# Mutating a minibinder against a dienelactone hydrolase family protein

The target is a dienelactone hydrolase family protein from uncultured Pseudoteredinibacter sp.

Target sequence: MRIIIAADIFGKTDALGDLAASLPFATEVISPYTDSELKFHDEQEGYDYFSEYVGIETYANRLLKHILESSEPVMLIGFSVGAAAVWYLAGHNNLNNVISGIGFYGSQIRHAREVEPSFPIHLVFPESEEHFCVNTLIKDVSKYQTVSVERSAYLHGFMNRRSANFNAEAYEIYLQKLKQKINEMC

Starting binder sequence: SMKEQARELIRLLRAKDYEGARRLAEEVAAYLKAQRGAPASPDVKVLRSVMLTAIQLFFKTGNPENFRRRLESLVRALEANEARERAAAQ

Backbone model:
């Protein structure tokens, strides 16, 4: 089995590298960016760059290329825009070697809620979002038989060390939950 | 073997024998659940879980084409695993 991590707008950070190294299967972090030297001062700069020069569809297509490199079973993990890219893949592509996906605070999923994922996805939502009602999105995606949901007591980016909303206790809780889901494959 | 069971399920699905496919899938799922905790390599344990997940998804959604495609992908993964095991033994 391979694990593929779809990063947030900061891309392939040392923190995501450390998370990947802690997992029991070969794990690859896929950045939304081709330029490894891109650095952002803050979340807004990174999000503006991603929105203008990348976008969810382009990021999802990068993930697709990596998934198709082998027939080995794949588990997908996504954060923020990475979670939305995983959702985009599942709703628009029939990826038969993808076992399951886990997405954290994928706010952009609200723009693609009409499609049903072709593989099991577990979505972890923040307590609230500034731009839309989380409960409405949960209701809309929970109707699909392939989707399971969890609402956390934490805010968007609680797993991201560079976010203002980073929460060390939440990180440990959800890291252990993530490891438990992976170990259930054994 | 898990590969033989996957191939028989694929045959039944291609023949549109969905009752036969469901019946065999029930037997295979029961066997795979009983094998949890038995010693096996991590790769074999993952492949068992992949097959069980595909069966459970079929029971939940009733989508025979998705099930067949996942079983075909599983057969390729089983063949790739066998090839790795042969190479490691040499």
């Amino acid at each position: 089995m391979r694990i593929i991590i779809a990063a947030d707008i900061f891309g392939k950070t040392d923190a995501l590298g450390d998370l990947a190294a802690s997992l029991p299967f070969a794990t690859e972090v896929i950045s939304p960016y081709t330029d490894s030297e891109l650095k952002f001062h803050d979340e807004q700069e990174g999000y503006d760059y991603f929105s203008e020069y990348v976008g969810i569809e382009t990021y999802a297509n990068r993930l697709l290329k990596h998934i198709l490199e082998s027939s080995e079973p794949v588990m997908l993990i996504g954060f923020s825009v990475g979670a939305a890219a995983v959702w985009y893949l599942a709703g628009h592509n029939n990826l038969n070697n993808v076992i399951s996906g886990i997405g954290f605070y994928g706010s952009q999923i609200r723009h693609a809620r009409e499609v049903e994922p072709s593989f099991p996805i577990h979505l972890v939502f923040p307590e609230s979002e500034e731009h839309f009602c989380v409960n409405t999105l949960i209701k809309d995606v929970s109707k699909y038989q392939t989707v399971s949901v969890e609402r956390s007591a934490y805010l968007h980016g609680f797993m991201n060390r560079r976010s203002a909303n980073f929460n060390a206790e939440a990180y440990e809780i959800y890291l252990q939950k993530l490891k438990q889901k992976i170990n259930e494959m054994c | 073997s898990m590969k033989e069971q996957a191939r028989e399920l694929i045959r039944l699905l291609r023949a549109k024998d969905y009752e036969g496919a469901r019946r065999l899938a029930e037997e295979v799922a029961a066997y795979l659940k009983a094998q949890r905790g038995a010693p096996a390599s991590p790769d074999v344990k993952v492949l068992r879980s992949v097959m069980l997940t595909a069966i459970q998804l079929f029971f939940k959604t009733g989508n025979p084409e998705n099930f067949r495609r996942r079983l075909e992908s599983l057969v390729r993964a089983l063949e790739a695993n066998e090839a790795r095991e042969r190479a490691a033994a040499q």

The structures and outcomes here are computed, not measured, so read every effect on binding as a prediction.

## 1. Thr61Ala

Q: Is predicted binding to the target enhanced by the Thr61Ala variant, in the binder's third helix?

A: No, greatly diminished. Thr61 only grazes the target's Gln145 and Thr146, yet with alanine the binder has no reliable placement. Such light contacts do not explain so large a loss. The starting design remains the running best.

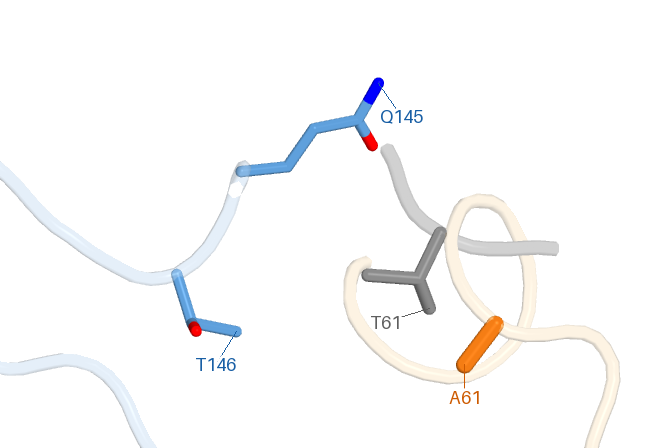
Thr61Ala beside target Gln145 and Thr146, with the old side chain gray, the new one orange and target residues blue. Each close-up shows one of several predicted models, with close polar atoms joined by dashes; only those that persist from model to model count as bonds in the text.

## 2. Arg76Tyr

Q: Is modeled binding worse or better with Arg76Tyr, in the binder's fourth helix?

A: Much worse, so arginine stays. Tyrosine rests against the target's Ser71, which arginine merely brushes, while binder Lys60 stops packing against target Gln145. The ring may shift how the binder sits.

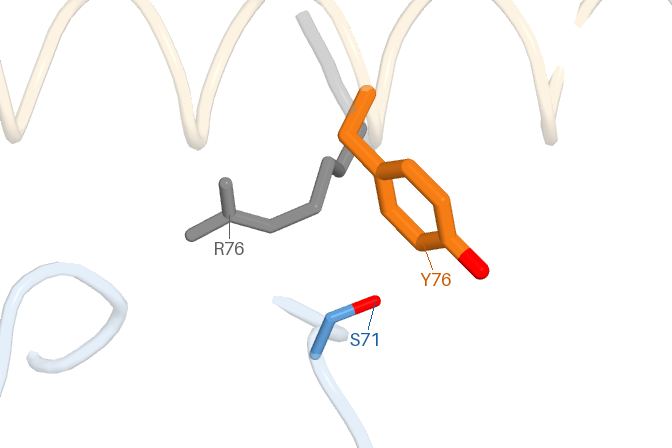
Arg76Tyr beside target Ser71.

## 3. Ser73Pro

Q: Would you keep or drop the variant with Ser73Pro in the fourth helix?

A: Drop it; predicted binding suffers badly. Serine lies against the target's Asn96, and with proline the docking becomes uncertain. Proline lacks the backbone NH needed for helical hydrogen bonding, so it probably distorts this stretch.

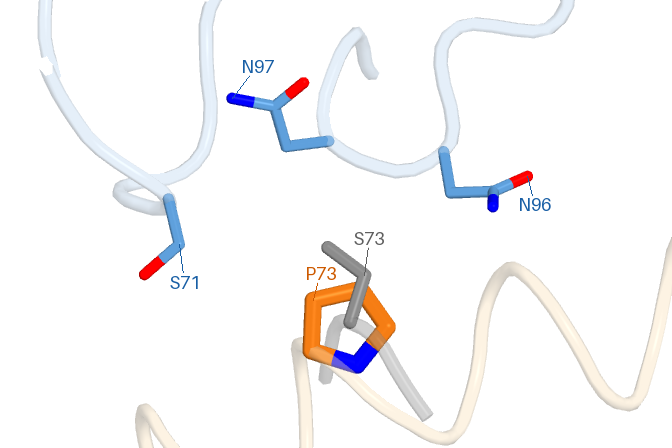
Ser73Pro with target Ser71, Asn96 and Asn97.

## 4. Lys60Tyr

Q: After Lys60Tyr in the third helix, is the binder expected to bind worse than the running best?

A: Yes, far worse, and lysine is retained. Lys60 both packs against and hydrogen-bonds with the target's Gln145. The variant finds no dependable binding position, perhaps because a rigid ring fits poorly where a flexible chain can adjust.

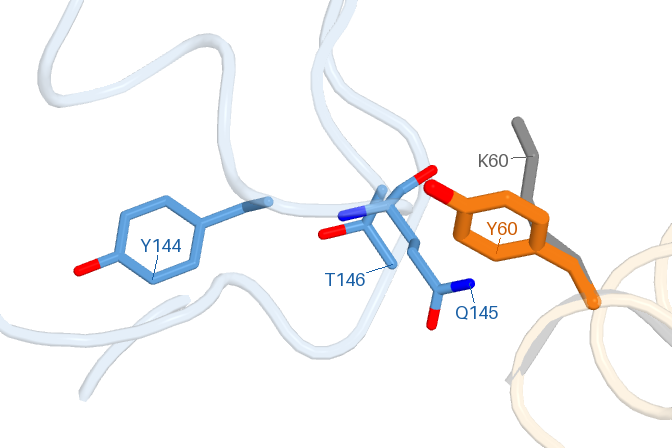
Lys60Tyr, overlaid on the earlier design's pose, with target Tyr144, Gln145 and Thr146.

## 5. Val46Thr, Val50Gly and Arg70Leu

Q: Up, down, or flat: how do Val46Thr and Val50Gly in the third helix, with Arg70Leu in the fourth, affect computed binding?

A: Sharply down, and all are discarded. Val46 contacts target Met1 and Phe25 and shares a backbone hydrogen bond with Met185. Val50 covers target Pro73 and Ile99. Arg70 lies against target Asn96 and Phe119 and hydrogen-bonds to the backbone of Val98 and Ser118.

No convincing complex emerges for the variant. Threonine brings polarity to a nonpolar patch, glycine removes a packing side chain, and leucine's side chain cannot hydrogen-bond. Any of these could contribute.

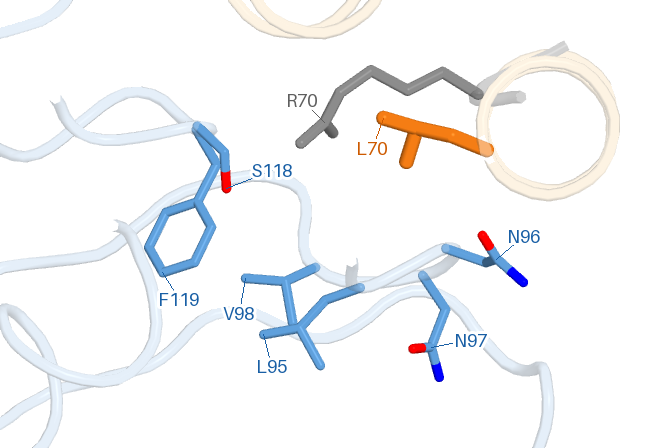
Arg70Leu with target residues including Asn96, Val98, Ser118 and Phe119.

## 6. Val50Tyr

Q: Does Val50Tyr leave predicted binding better or worse than in the running best?

A: Far worse, so valine stays. This third-helix valine fits against the target's Pro73 and Ile99, whereas the tyrosine variant cannot be placed with confidence. That nonpolar spot probably lacks room for a large ring with a polar tip.

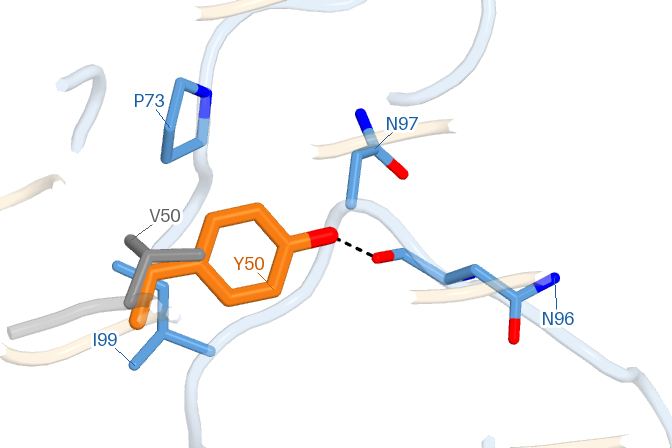
Val50Tyr with target Pro73, Asn96, Asn97 and Ile99.

## 7. Lys45Arg

Q: Is modeled binding enhanced by Lys45Arg in the third helix?

A: No, diminished, and the running best stands. Both side chains are positively charged and both lean on the target's Cys186, so the contacts leave the decline unexplained.

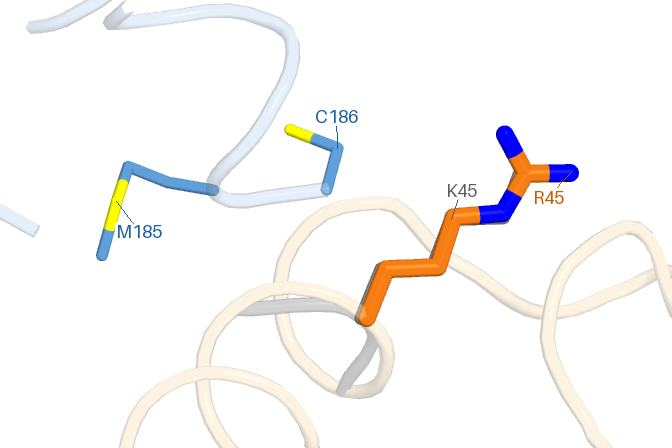
Lys45Arg beside target Met185 and Cys186.

## 8. Arg84Ala

Q: Is binding predicted to be worse or better with Arg84Ala, late in the fourth helix?

A: Much worse, so it is dropped. Arg84 has no lasting contact with the target, yet the alanine variant's position is uncertain. Long-range charge effects or helix stability might matter, but the contacts offer no answer.

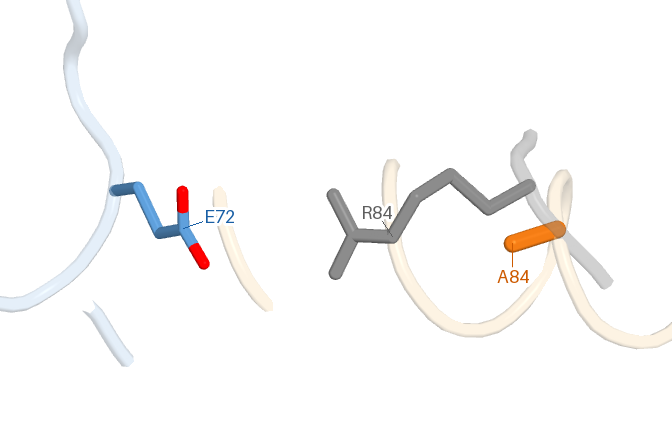
Arg84Ala with target Glu72.

## 9. Ala80Tyr

Q: Would you keep or drop Ala80Tyr, also in the fourth helix?

A: Drop it; computed binding suffers greatly. Alanine just reaches the target's Ser71, and with tyrosine no trustworthy arrangement appears. A broad, stiff ring may be hard to accommodate at this edge.

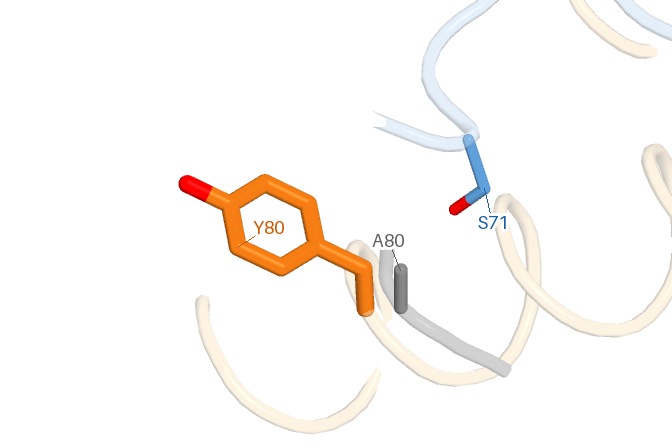
Ala80Tyr beside target Ser71.

## 10. Arg69Gly

Q: After Arg69Gly in the fourth helix, is the binder predicted to bind worse than the running best?

A: No, it is predicted to bind better, and becomes the running best. Arginine presses against the target's Asn96, which glycine hardly touches. Reduced contact does not itself explain a gain, though removing a long, charged chain may let the helix settle more comfortably against this target loop.

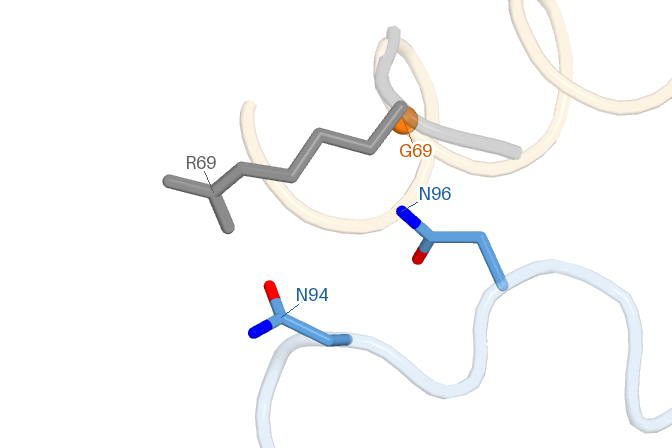
Arg69Gly with target Asn94 and Asn96.

## 11. Pro42Arg

Q: Up, down, or flat: how does adding Pro42Arg, early in the third helix, affect modeled binding?

A: Up, and it joins Arg69Gly in the running best. Proline makes no consistent contact, while arginine hydrogen-bonds to the backbone of target Pro24 and lies against Phe25 and Cys186. Its reach and hydrogen-donating tip seem to outweigh the loss of binder Lys60's bond to the backbone of target Gln145.

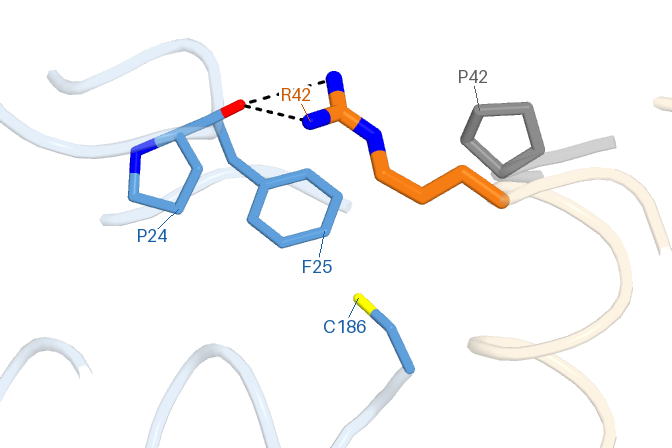
Pro42Arg with target Pro24, Phe25 and Cys186.

## 12. Ser49Thr, Lys60Arg and Ser73Phe

Q: Do Ser49Thr and Lys60Arg in the third helix, with Ser73Phe in the fourth, leave predicted binding better or worse than in the running best?

A: Better, and all three are carried forward. Where Ser73 meets only target Asn96, Phe73 spreads across target Ser71, Glu72, Pro73, Asn96 and Asn97. Thr49 keeps serine's packing against target Met185 and the hydrogen bond to its backbone. Arg60 only skims target Gln145, giving up lysine's packing and hydrogen bond.

Elsewhere, binder Val46 and Thr53 gain contact with target Pro73 and Pro120, respectively, while binder Arg70 and Ala77 lose target Phe119 and Pro73. A ring bridging neighboring loops is a plausible benefit, but no variant isolates it.

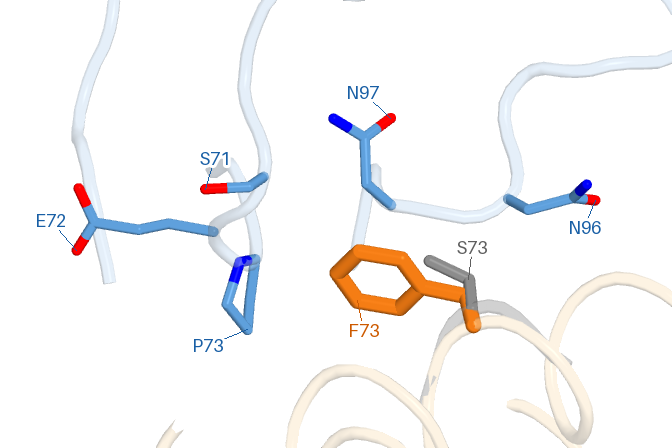
Ser73Phe with target Ser71, Glu72, Pro73, Asn96 and Asn97.

## 13. Arg42Tyr, Arg60Asp and Asn66Glu

Q: Is computed binding enhanced by Arg42Tyr and Arg60Asp in the third helix, with Asn66Glu in the fourth?

A: No, diminished, so none is kept. Tyr42 retains target Cys186 but loses Phe25 and the bond to Pro24. Asp60 sits more closely against target Gln145. Glu66 trades asparagine's hydrogen bond to the backbone of target Ser118 for contact with Asn94. Binder Arg70 also loses its bond to Ser118, although binder Leu57 gains target Phe119. The lost hydrogen bonds or the shift toward negative charge could be responsible.

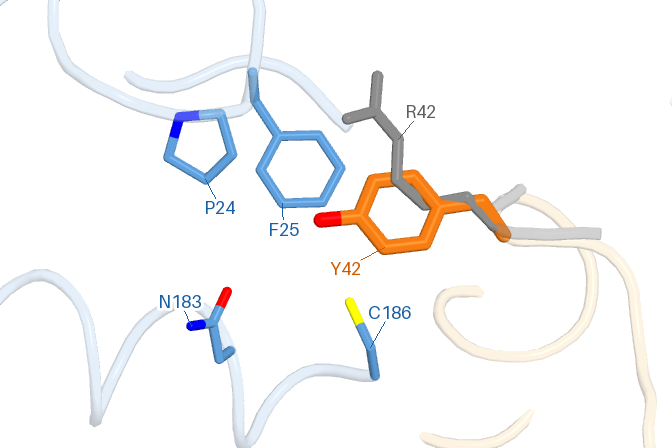
Arg42Tyr with target Pro24, Phe25, Asn183 and Cys186.

## 14. Arg42Asn, Val50Ile and Phe73Tyr

Q: Is expected binding worse or better with Arg42Asn and Val50Ile in the third helix, plus Phe73Tyr in the fourth?

A: Worse, and the running best is unchanged. The shorter Asn42 holds only target Phe25, losing Pro24 and Cys186. Ile50 covers target Pro73 and Ile99 as valine does. Tyr73 adds a hydrogen bond to the backbone of target Ser71 but gives up Glu72 and Pro73. Binder Thr49 also loses its bond to target Met185. The new bond apparently cannot offset these losses, though no single mutation can be blamed.

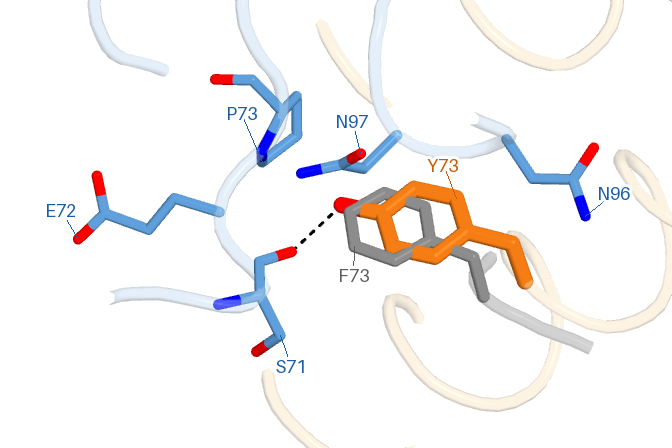
Phe73Tyr with target Ser71, Glu72, Pro73, Asn96 and Asn97.

## 15. Thr53Met, Ala80Lys and Asn81His

Q: Would you keep or drop a variant with Thr53Met in the third helix and Ala80Lys and Asn81His in the fourth?

A: Either way; predicted binding hardly shifts, and the running best stays. Met53 exchanges threonine's contact with target Pro120 for Ile99 and Met185. Lys80 reaches target Ser71, where alanine now has no stable contact, and neither residue at binder position 81 engages the target steadily. Binder Val46 gains packing with target Met185 and loses Pro73. These exchanges may roughly cancel.

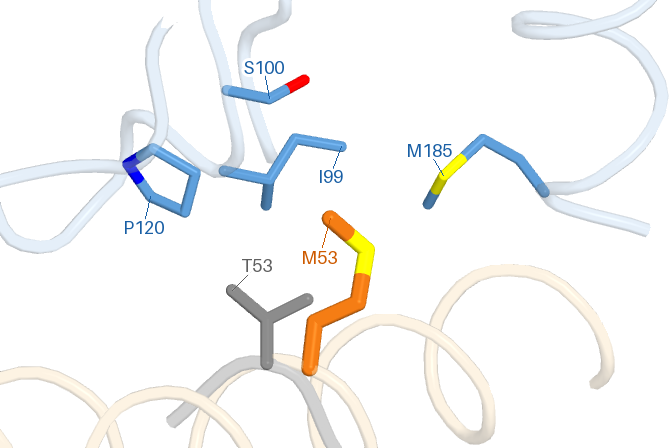
Thr53Met with target Ile99, Ser100, Pro120 and Met185.

## 16. Ala88Glu

Q: After Ala88Glu, near the end of the fourth helix, is modeled binding worse than in the running best?

A: No, it is about the same, and alanine stays. Neither side chain makes sustained contact with the target, which is probably why the added charge matters little.

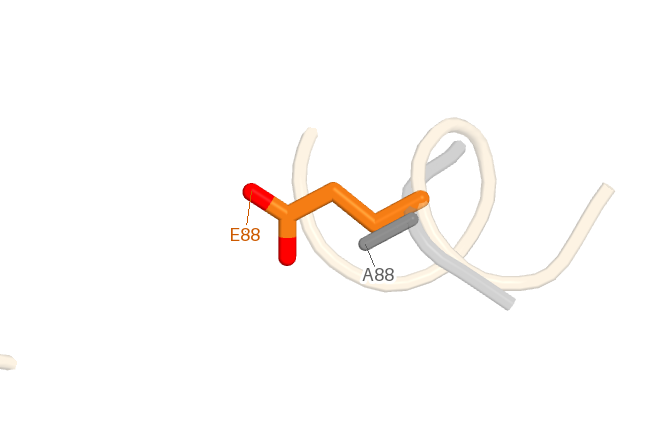
Ala88Glu, with no target residue near enough to draw.

## The overall best design

The best design carries Pro42Arg, Ser49Thr, Lys60Arg, Arg69Gly and Ser73Phe. It is predicted to bind far better than the starting design, with a confidently modeled interface.

Final binder sequence: SMKEQARELIRLLRAKDYEGARRLAEEVAAYLKAQRGAPASRDVKVLRTVMLTAIQLFFRTGNPENFRGRLEFLVRALEANEARERAAAQ

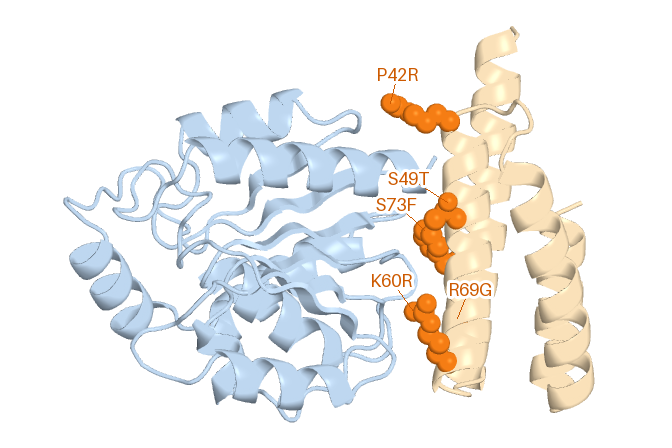
The whole final complex, with the target pale blue, the binder pale orange and side chains that differ from the start as orange spheres.

## What this target wants from a binder

The predictions favor nonpolar packing combined with hydrogen bonds to the target's backbone, at a site made mostly of loops. On the binder's third helix, they favor a long donor, Arg42, reaching target Pro24, Phe25 and Cys186, and lysine over arginine at position 45. Compact, nonpolar Val46 and Val50 cover target Met1, Phe25, Pro73 and Ile99. A small hydroxyl side chain at position 49 bonds to target Met185, while binder Thr53 and Leu57 meet target Pro120.

On the fourth helix, the favored design uses Asn66 and Arg70 as donors to the target backbone at Ser118 and, for Arg70, Val98. Glycine is preferred to arginine at position 69. Aromatic Phe73 spans the target loops around Pro73 and Asn96, although its support comes only from a combined variant.

The predictions argue against tyrosine at binder positions 50, 60, 76 and 80, proline at 73, and alanine at 61 or 84. They also disfavor the combinations that sacrifice the hydrogen bonds from Arg42 or Arg70 to the target's backbone.